# Interface substitutions in a minibinder against a Streptomyces DUF4238 protein

The target was a DUF4238 domain-containing protein from Streptomyces, possibly represented here by a single domain. Its binding site was largely helical, with exposed hydrophobic side chains bordered by polar and charged ones. All structures were modelled, and every effect on binding should be read as a prediction rather than a measurement.

Target sequence: AFEAVRAGTPFADPVHAEALRDLVVLHYVRSHRYRSVYTNALESVSGKLRGQLVRQYPEQLRREALRQTRLHLDGPGSLGAFAERLIEQSEVAQEFESGKLFRTSIEGMFHKVRAEAAKWRLEVLTPESGQFLVGDNPGVSVRTDTKPLTYNIAFKDAHSIVLPISPRYLLALGRENLVGTIPRATVNDLNTVQIRAAKQYVYMHPRSTRLETFARDTARRWRTDR

Starting binder, 94 residues: SEYDDAVQAKYLQEFLEAEGNPKKQYQGLFALLVAFEKSLAQGDPDDEDEIYEASDLGIDILVEYLATGKFSKELIEAFKQTPKIQKLIRIIEQ

Here is the predicted structure of the unmutated complex.
Amino acid sequence: AFEAVRAGTPFADPVHAEALRDLVVLHYVRSHRYRSVYTNALESVSGKLRGQLVRQYPEQLRREALRQTRLHLDGPGSLGAFAERLIEQSEVAQEFESGKLFRTSIEGMFHKVRAEAAKWRLEVLTPESGQFLVGDNPGVSVRTDTKPLTYNIAFKDAHSIVLPISPRYLLALGRENLVGTIPRATVNDLNTVQIRAAKQYVYMHPRSTRLETFARDTARRWRTDR
Amino acid sequence: SEYDDAVQAKYLQEFLEAEGNPKKQYQGLFALLVAFEKSLAQGDPDDEDEIYEASDLGIDILVEYLATGKFSKELIEAFKQTPKIQKLIRIIEQ
């Protein structure tokens, strides 16, 4: 499907257009908003286990650390790091089970959102100038009637769902199938959304110094405005 | 809520039915504790204090398992007698 996007023919084969729309919906449903509830809960439980292990069983931890690493760990910081490793080892199976439950929830929500999105069409957008950023949470709902853009809203209240897929191309659900160009100011607004919706990372073309500066400045303002 | 209770009861059942399989016991109880944390974070459940009580004992059970390799029968029985776990057991038995 991406070859069709690069060729400017995303609508020539309806299977490609449907796959691209499904990609947008999938990334929206897998957004940071839904994932972070599970991640925060997992971190809370794991943190409680680590802290209580170090507090209640320091001798057992020290003995096991000596057995595994041949190091005598004496301080709570080094024992805490070892306890975290033990919990991570035990969590491999729990990570699988949590991933299974998360995937099941994602599948249900995907079908629900896909059904609601059936009336929307696919827009393939390129920048008039500049480049798109891609965050680690890239499928983002937006409303276009506010400045700055409102994002991460319920699908039924959104004007669009956007998904940048490269520095040159962004997919959007909109009113009609189109291939179009958007102005630099809109590119900057969408890049700001990517930065603000991201959990940890934003990706960009290598050696894009101006875009890197923009991303750093935007992230700094986001943290201070909160 | 009734949905939260149903999810929690499912994980409790997995924990209780996994006797003899420590890996599955760990998985079930850990999933239950995560479900408790989600319930507390997403709302103001009317059984919040009962969830905290059960969660503290669930943490004790997993900590002892991680430290000693054993699930304490005494801690599990105390856990099962807490009001929240009794509520979930009644749901399982329906």

Initially, F30, L33 and V34 on binder helix 2 gathered around target V45, while I59, L62, V63 and L66 on helix 3 surrounded target L49. Helix 1 contributed Y11, against target L101. A script chose the substitutions, and each design was compared with the baseline, the best sequence up to that point.

## Design 1: K10L/E37T

Next to the baseline, K10L/E37T was predicted to bind equally well and was not retained. On binder helix 2, E37 had hydrogen-bonded to target S44 and formed a salt bridge with K48. Threonine kept only the packing against target A41, suggesting that those polar links were dispensable. Position 10, on helix 1, made no steady contact in either form.

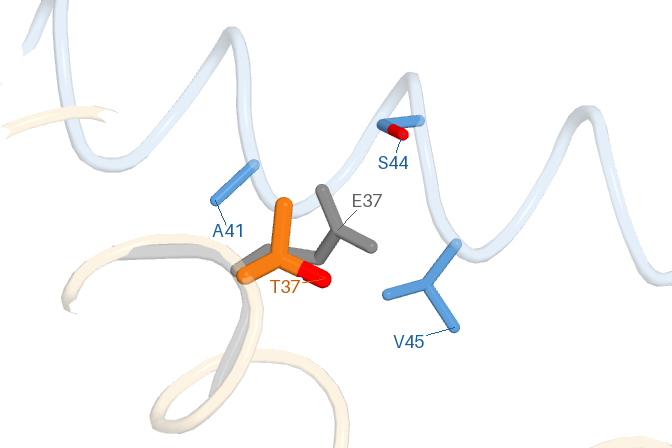
E37T near target A41, S44 and V45, with the old binder overlaid on the new pose, the old side chain gray, the new one orange and target residues blue. In every panel, a dashed line is a polar contact in that particular model; some don't hold up in repeat predictions, and the text doesn't count them.

## Design 2: E37L/I59E

E37L/I59E made the binder's predicted binding worse. Leucine lay against target S44 and V45 without the former polar bonds, while E59 on helix 3 kept its packing on target K48 and L49 and added a salt bridge to K48. A carboxylate beside hydrophobic L49 may have been costly, but neither substitution was tested alone.

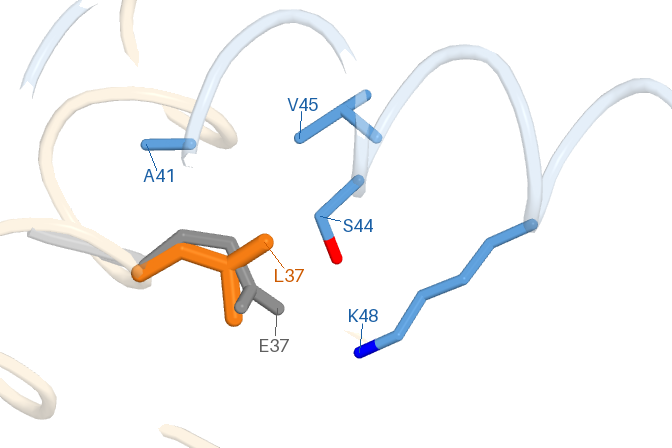
E37L near target A41, S44, V45 and K48, with the old binder overlaid on the new pose.

## Design 3: F30N/D60V

In mutant F30N/D60V, predicted binding was greatly diminished, and the binder could not be placed reliably. F30 on helix 2 had nestled among target L42, V45, L49 and E91, and D60 on helix 3 had hydrogen-bonded to target Q52. A small amide probably could not replace the ring in this hydrophobic patch, although valine's inability to form the side-chain hydrogen bond may have contributed.

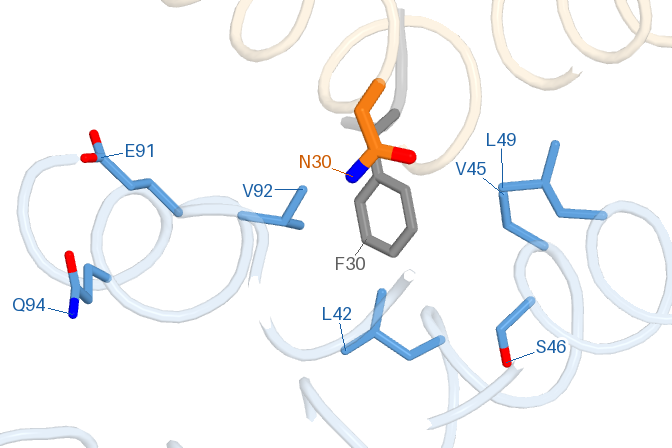
F30N with target L42, V45, L49 and E91.

## Design 4: K23P/D60N

K23P/D60N amounted to a neutral change in predicted binding, and the baseline stood. Asparagine preserved the hydrogen bond to target Q52, so binder position 60 apparently needed no charge. Proline on helix 2 removed only a glancing contact with target A93.

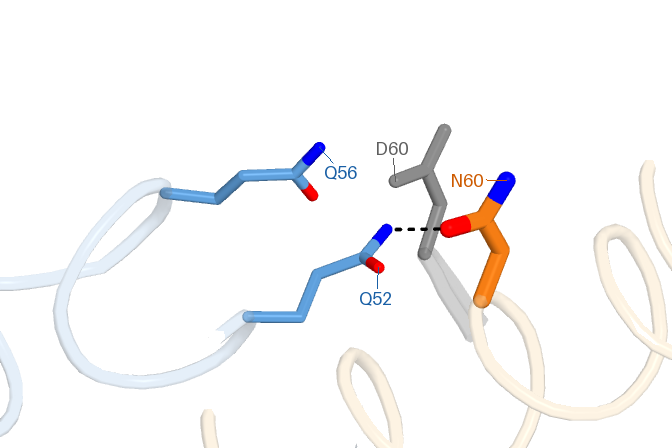
D60N beside target Q52 and Q56.

## Design 5: Y26M/Q27S

Compared with the baseline, Y26M/Q27S was expected to bind about as well and was set aside. On helix 2, methionine only grazed target S90, where tyrosine had packed, and serine lost a faint contact with target Q94. Binder E37 gained packing against target V45. Neither original side chain appeared essential.

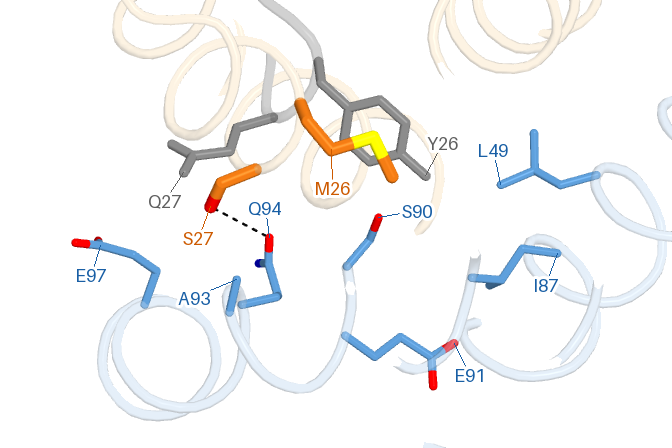
Y26M/Q27S with target I87, S90, E91 and Q94.

## Design 6: K10Y/A67R

K10Y/A67R weakened predicted binding. On helix 3, arginine kept alanine's contact with target Y57 and added packing and a hydrogen bond to target Q60, while binder position 10 still had no steady partner. These contacts did not explain the decline.

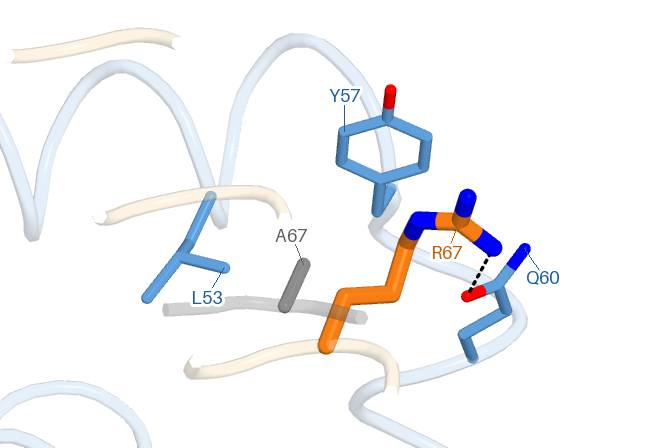
A67R near target L53, Y57 and Q60.

## Design 7: E37D/E64D

Mutant E37D/E64D showed diminished binding in the predictions. Binder D37 kept the hydrogen bond to target S44 and the salt bridge to K48, with some packing shifted from S44 to V45. On helix 3, D64 turned a marginal contact with target Y57 into a hydrogen bond. The shorter acids may have imposed less favorable geometry, but the contacts revealed no clear cause.

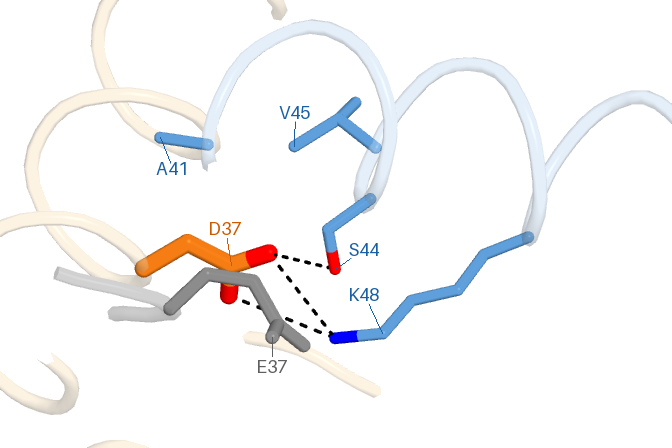
E37D with target A41, S44, V45 and K48.

## Design 8: Y26L/L33I

Y26L/L33I was a setback for predicted binding. Binder position 26 moved its packing from target S90 to V92, and position 33 stayed against target V45. Binder Q27 and E37 also gained contacts with target E95 and V45, respectively. The contacts left the result unexplained, though β-branched isoleucine might have suited helix 2 less well than leucine.

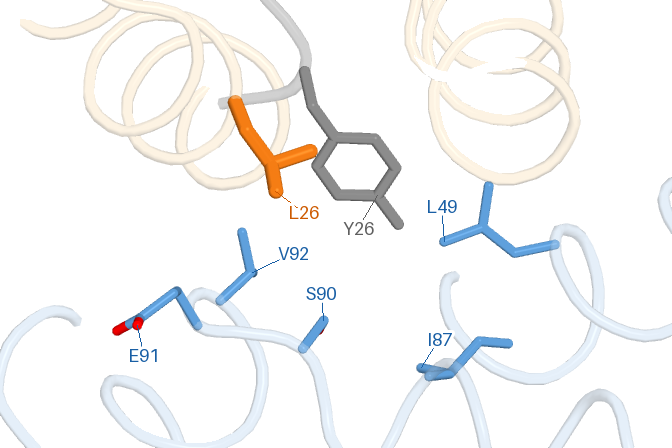
Y26L near target S90, E91 and V92.

## Design 9: F30Y/A31G

Relative to the baseline, F30Y/A31G had similar predicted binding and was not kept. Tyrosine preserved the ring's packing against target L42, V45, L49 and E91 and added hydrogen bonds to S46 and E91. Binder position 31 had no steady contact before or after. Desolvating the hydroxyl, or placing flexible glycine in helix 2, may have offset the new bonds.

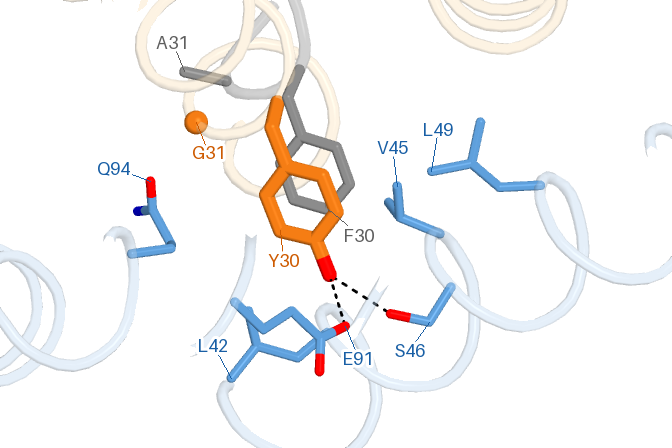
F30Y/A31G with target L42, V45, S46, L49 and E91.

## Design 10: Y26Q/A67R

Y26Q/A67R made computed binding worse. Binder Q26 lay against target E91 and V92 instead of S90, R67 again hydrogen-bonded to target Q60, and binder L66 lost its packing on target L53. Both designs containing A67R fared worse, which cast suspicion on the arginine without isolating it. The starting sequence remained the baseline.

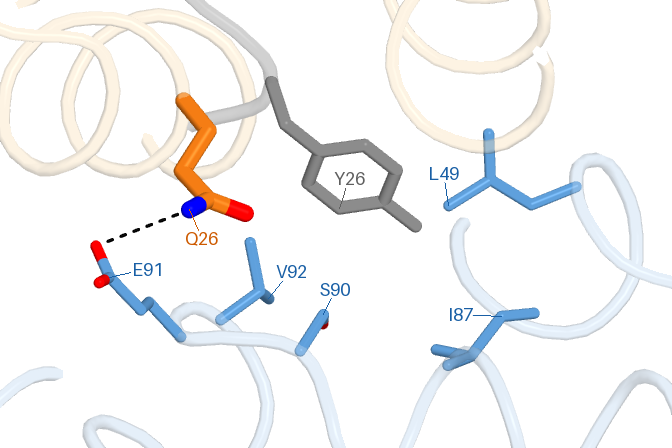
Y26Q beside target S90, E91 and V92.

## Design 11: E37S/K38I

In mutant E37S/K38I, predicted binding was enhanced, and both helix 2 substitutions were carried forward. Serine kept only the contact with target A41, as threonine had. Whereas binder K38 had merely brushed target V37, Y38 and A41, isoleucine packed against the Y38 ring. Binder Y3 also gained contact with target A115. The hydrophobic pairing with Y38 was a plausible source of the gain, though its effect was not separated from that of serine.

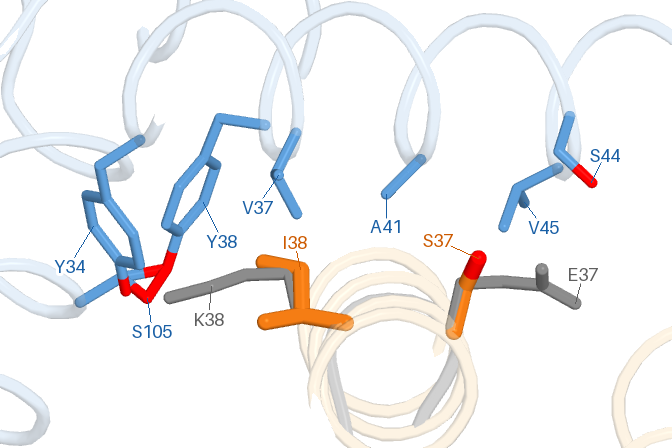
E37S/K38I near target V37, Y38, A41 and S44, with the old binder overlaid on the new pose.

## Design 12: Y3W/Y11L

Y3W/Y11L was predicted to be neutral and was not adopted. In the binder's N-terminal loop, tryptophan stayed against target H111 and K112 but lost A115. On helix 1, leucine only skimmed target L101, whereas tyrosine had packed on L101 and T104. Binder Q27 and V34 gained packing on target E97 and A41, respectively, perhaps compensating, although binder E14 approached the like charge of E97.

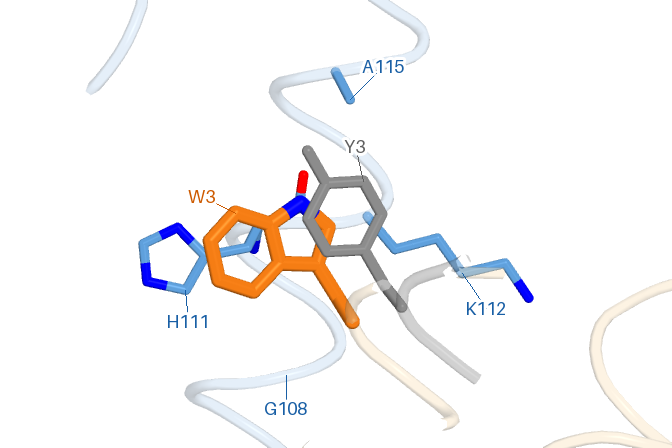
Y3W with target G108, H111, K112 and A115.

## Design 13: Y11A/K23Y

Next to the baseline, Y11A/K23Y was modelled as binding equally well and was dropped. Alanine gave up the packing against target L101 and T104, and binder Y23 gained only a faint contact with target Q94. The ring at binder position 11 therefore seemed to contribute little.

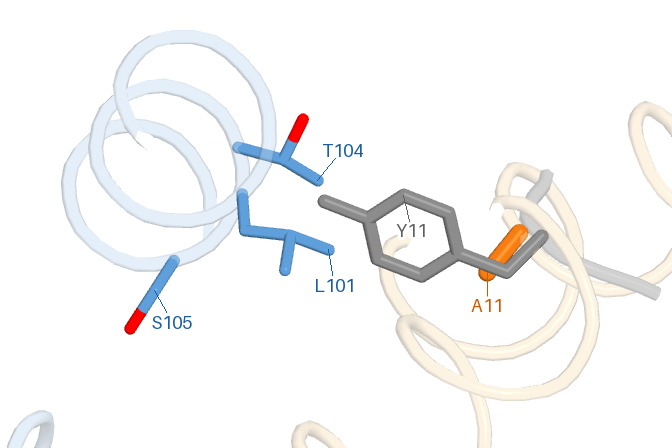
Y11A near target L101, T104 and S105.

## Design 14: V7S/E64N

V7S/E64N reduced predicted binding. On helix 1, position 7 exchanged a light touch on target G108 for one on T104, while position 64 still grazed target Y57. The clearer losses lay elsewhere: binder Y3 left target H111 and A115, and binder D4 lost its salt bridge to target K112. Valine may have helped position the N-terminus, although the other design replacing E64 had also fared worse.

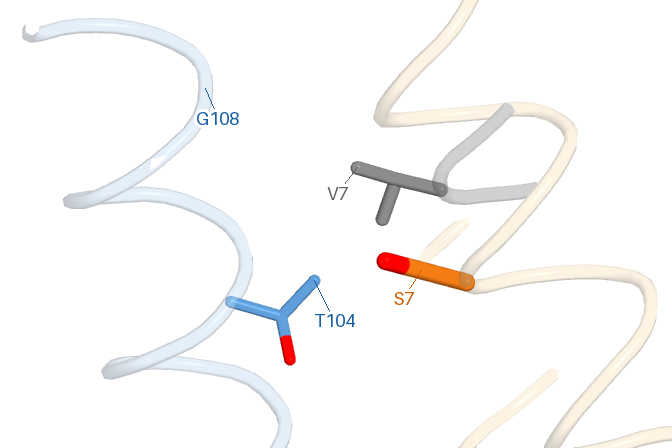
V7S beside target T104 and G108.

## Design 15: Y3E/Y11Q

In mutant Y3E/Y11Q, predicted binding was preserved, leaving the baseline unchanged. Binder E3 still lay against target H111 and K112 but not A115, and Q11 only brushed target L101 and T104. Binder V34 gained packing on target Y38. Neither tyrosine appeared necessary.

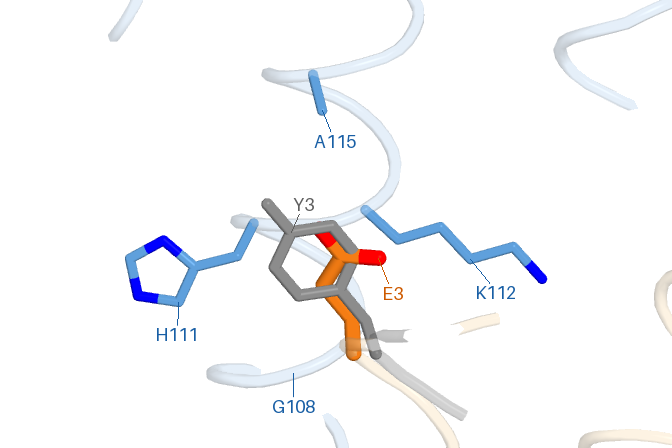
Y3E with target G108, H111, K112 and A115.

## Design 16: Q42D/I59F

Q42D/I59F was a neutral change in computed binding and was not retained. On helix 2, aspartate traded glutamine's packing against target Y34 and V37 for a salt bridge to R33. Binder F59 reached target V45 as well as K48 and L49. Binder K23 and F30 gained contacts with target E91 and F96, respectively, while Y11 lost target T104. Gains and losses may have cancelled.

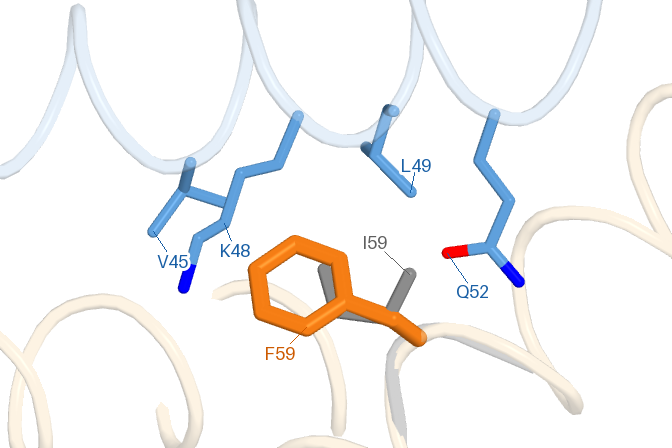
I59F near target V45, K48, L49 and Q52.

## Design 17: Y11F/Q42E

Against the baseline, Y11F/Q42E was predicted to bind better, and both substitutions were carried forward. Binder F11 kept tyrosine's packing on target L101 and T104. Binder E42 lost packing against target Y34 but formed a salt bridge with R33 while lying against V37 and M109. Longer than aspartate by a methylene, glutamate could apparently combine charge pairing with packing. This made Q42E the likelier contributor, although it was not tested alone.

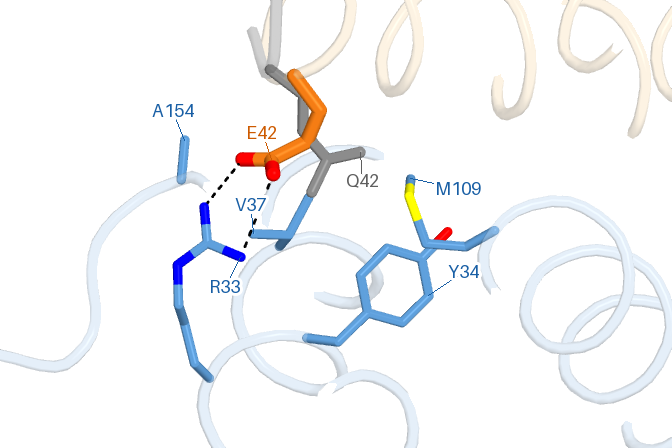
Q42E with target R33, Y34, V37 and M109.

## Design 18: Y26G/D44I

Y26G/D44I strengthened predicted binding, and both substitutions were kept. In the loop after helix 2, D44 had scarcely reached target K156, whereas isoleucine packed against target K112 and F155. Glycine gave up tyrosine's packing on target S90 and Q94 and only grazed V92. Nearby, binder K23 formed a salt bridge with target E91, Q27 hydrogen-bonded to the E91 backbone, and F30 gained contact with target V92. Removing the bulky ring may have let this target loop settle closer while isoleucine added hydrophobic contact elsewhere, but the two effects were not separated.

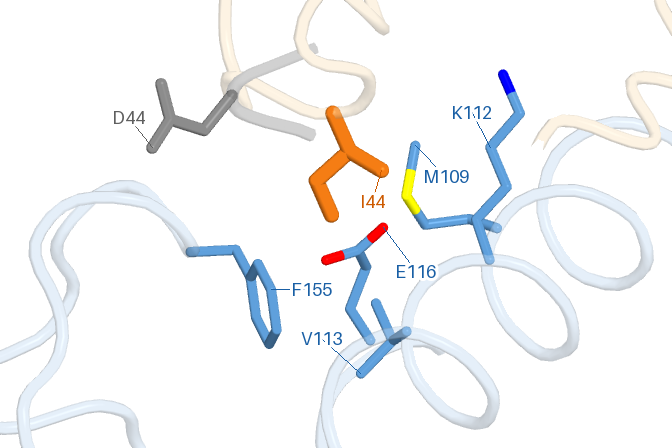
D44I near target M109, K112, V113 and F155, with the old binder overlaid on the new pose.

## The combined design: Y11F/Y26G/E37S/K38I/Q42E/D44I

Design 18 was the best overall, with a confidently modelled interface and far better predicted binding than the starting sequence.

Final binder: SEYDDAVQAKFLQEFLEAEGNPKKQGQGLFALLVAFSISLAEGIPDDEDEIYEASDLGIDILVEYLATGKFSKELIEAFKQTPKIQKLIRIIEQ

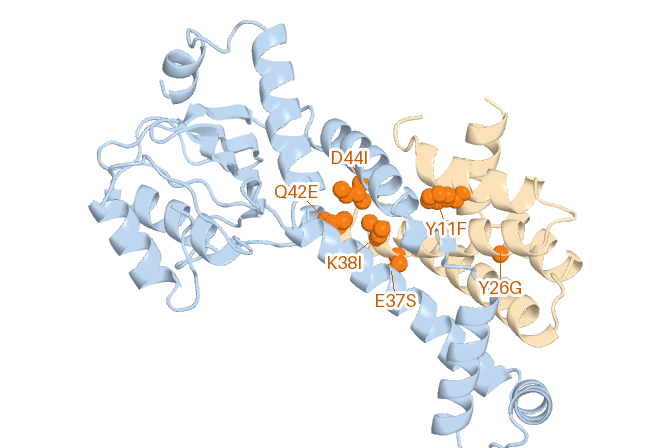
The final complex, with the target pale blue, the binder pale orange and side chains differing from the start shown as orange spheres.

## What the predictions favored at this site

The predictions favored a hydrophobic face over target L42, V45, L49 and L53, supplied by binder F30, L33, V34, I59, L62, V63 and L66. Position 30 appeared to need a large ring, with phenylalanine or tyrosine accepted, and position 59 accommodated isoleucine or phenylalanine. Positions 34, 62, 63 and 66 were never varied, so their roles rested on contacts alone.

Around this core, the favored binder carried a small residue at 37, isoleucine at 38 against target Y38, and isoleucine at 44 against target K112 and F155. Glutamate at 42 paired with target R33 and, in the final model, hydrogen-bonded to target Y28 and the backbone of F155 and K156. Glycine at 26 accompanied polar links from binder K23 and Q27 to target E91. Binder positions 3 and 11 tolerated varied chemistry.

The predictions argued most strongly against F30N/D60V, and also disfavored designs containing I59E, A67R, L33I, V7S or replacements of E64. Because substitutions came in pairs, these individual assignments remained inferences. Added hydrogen bonds and salt bridges did not reliably improve predicted binding, whereas every improvement included new nonpolar packing beyond the original core.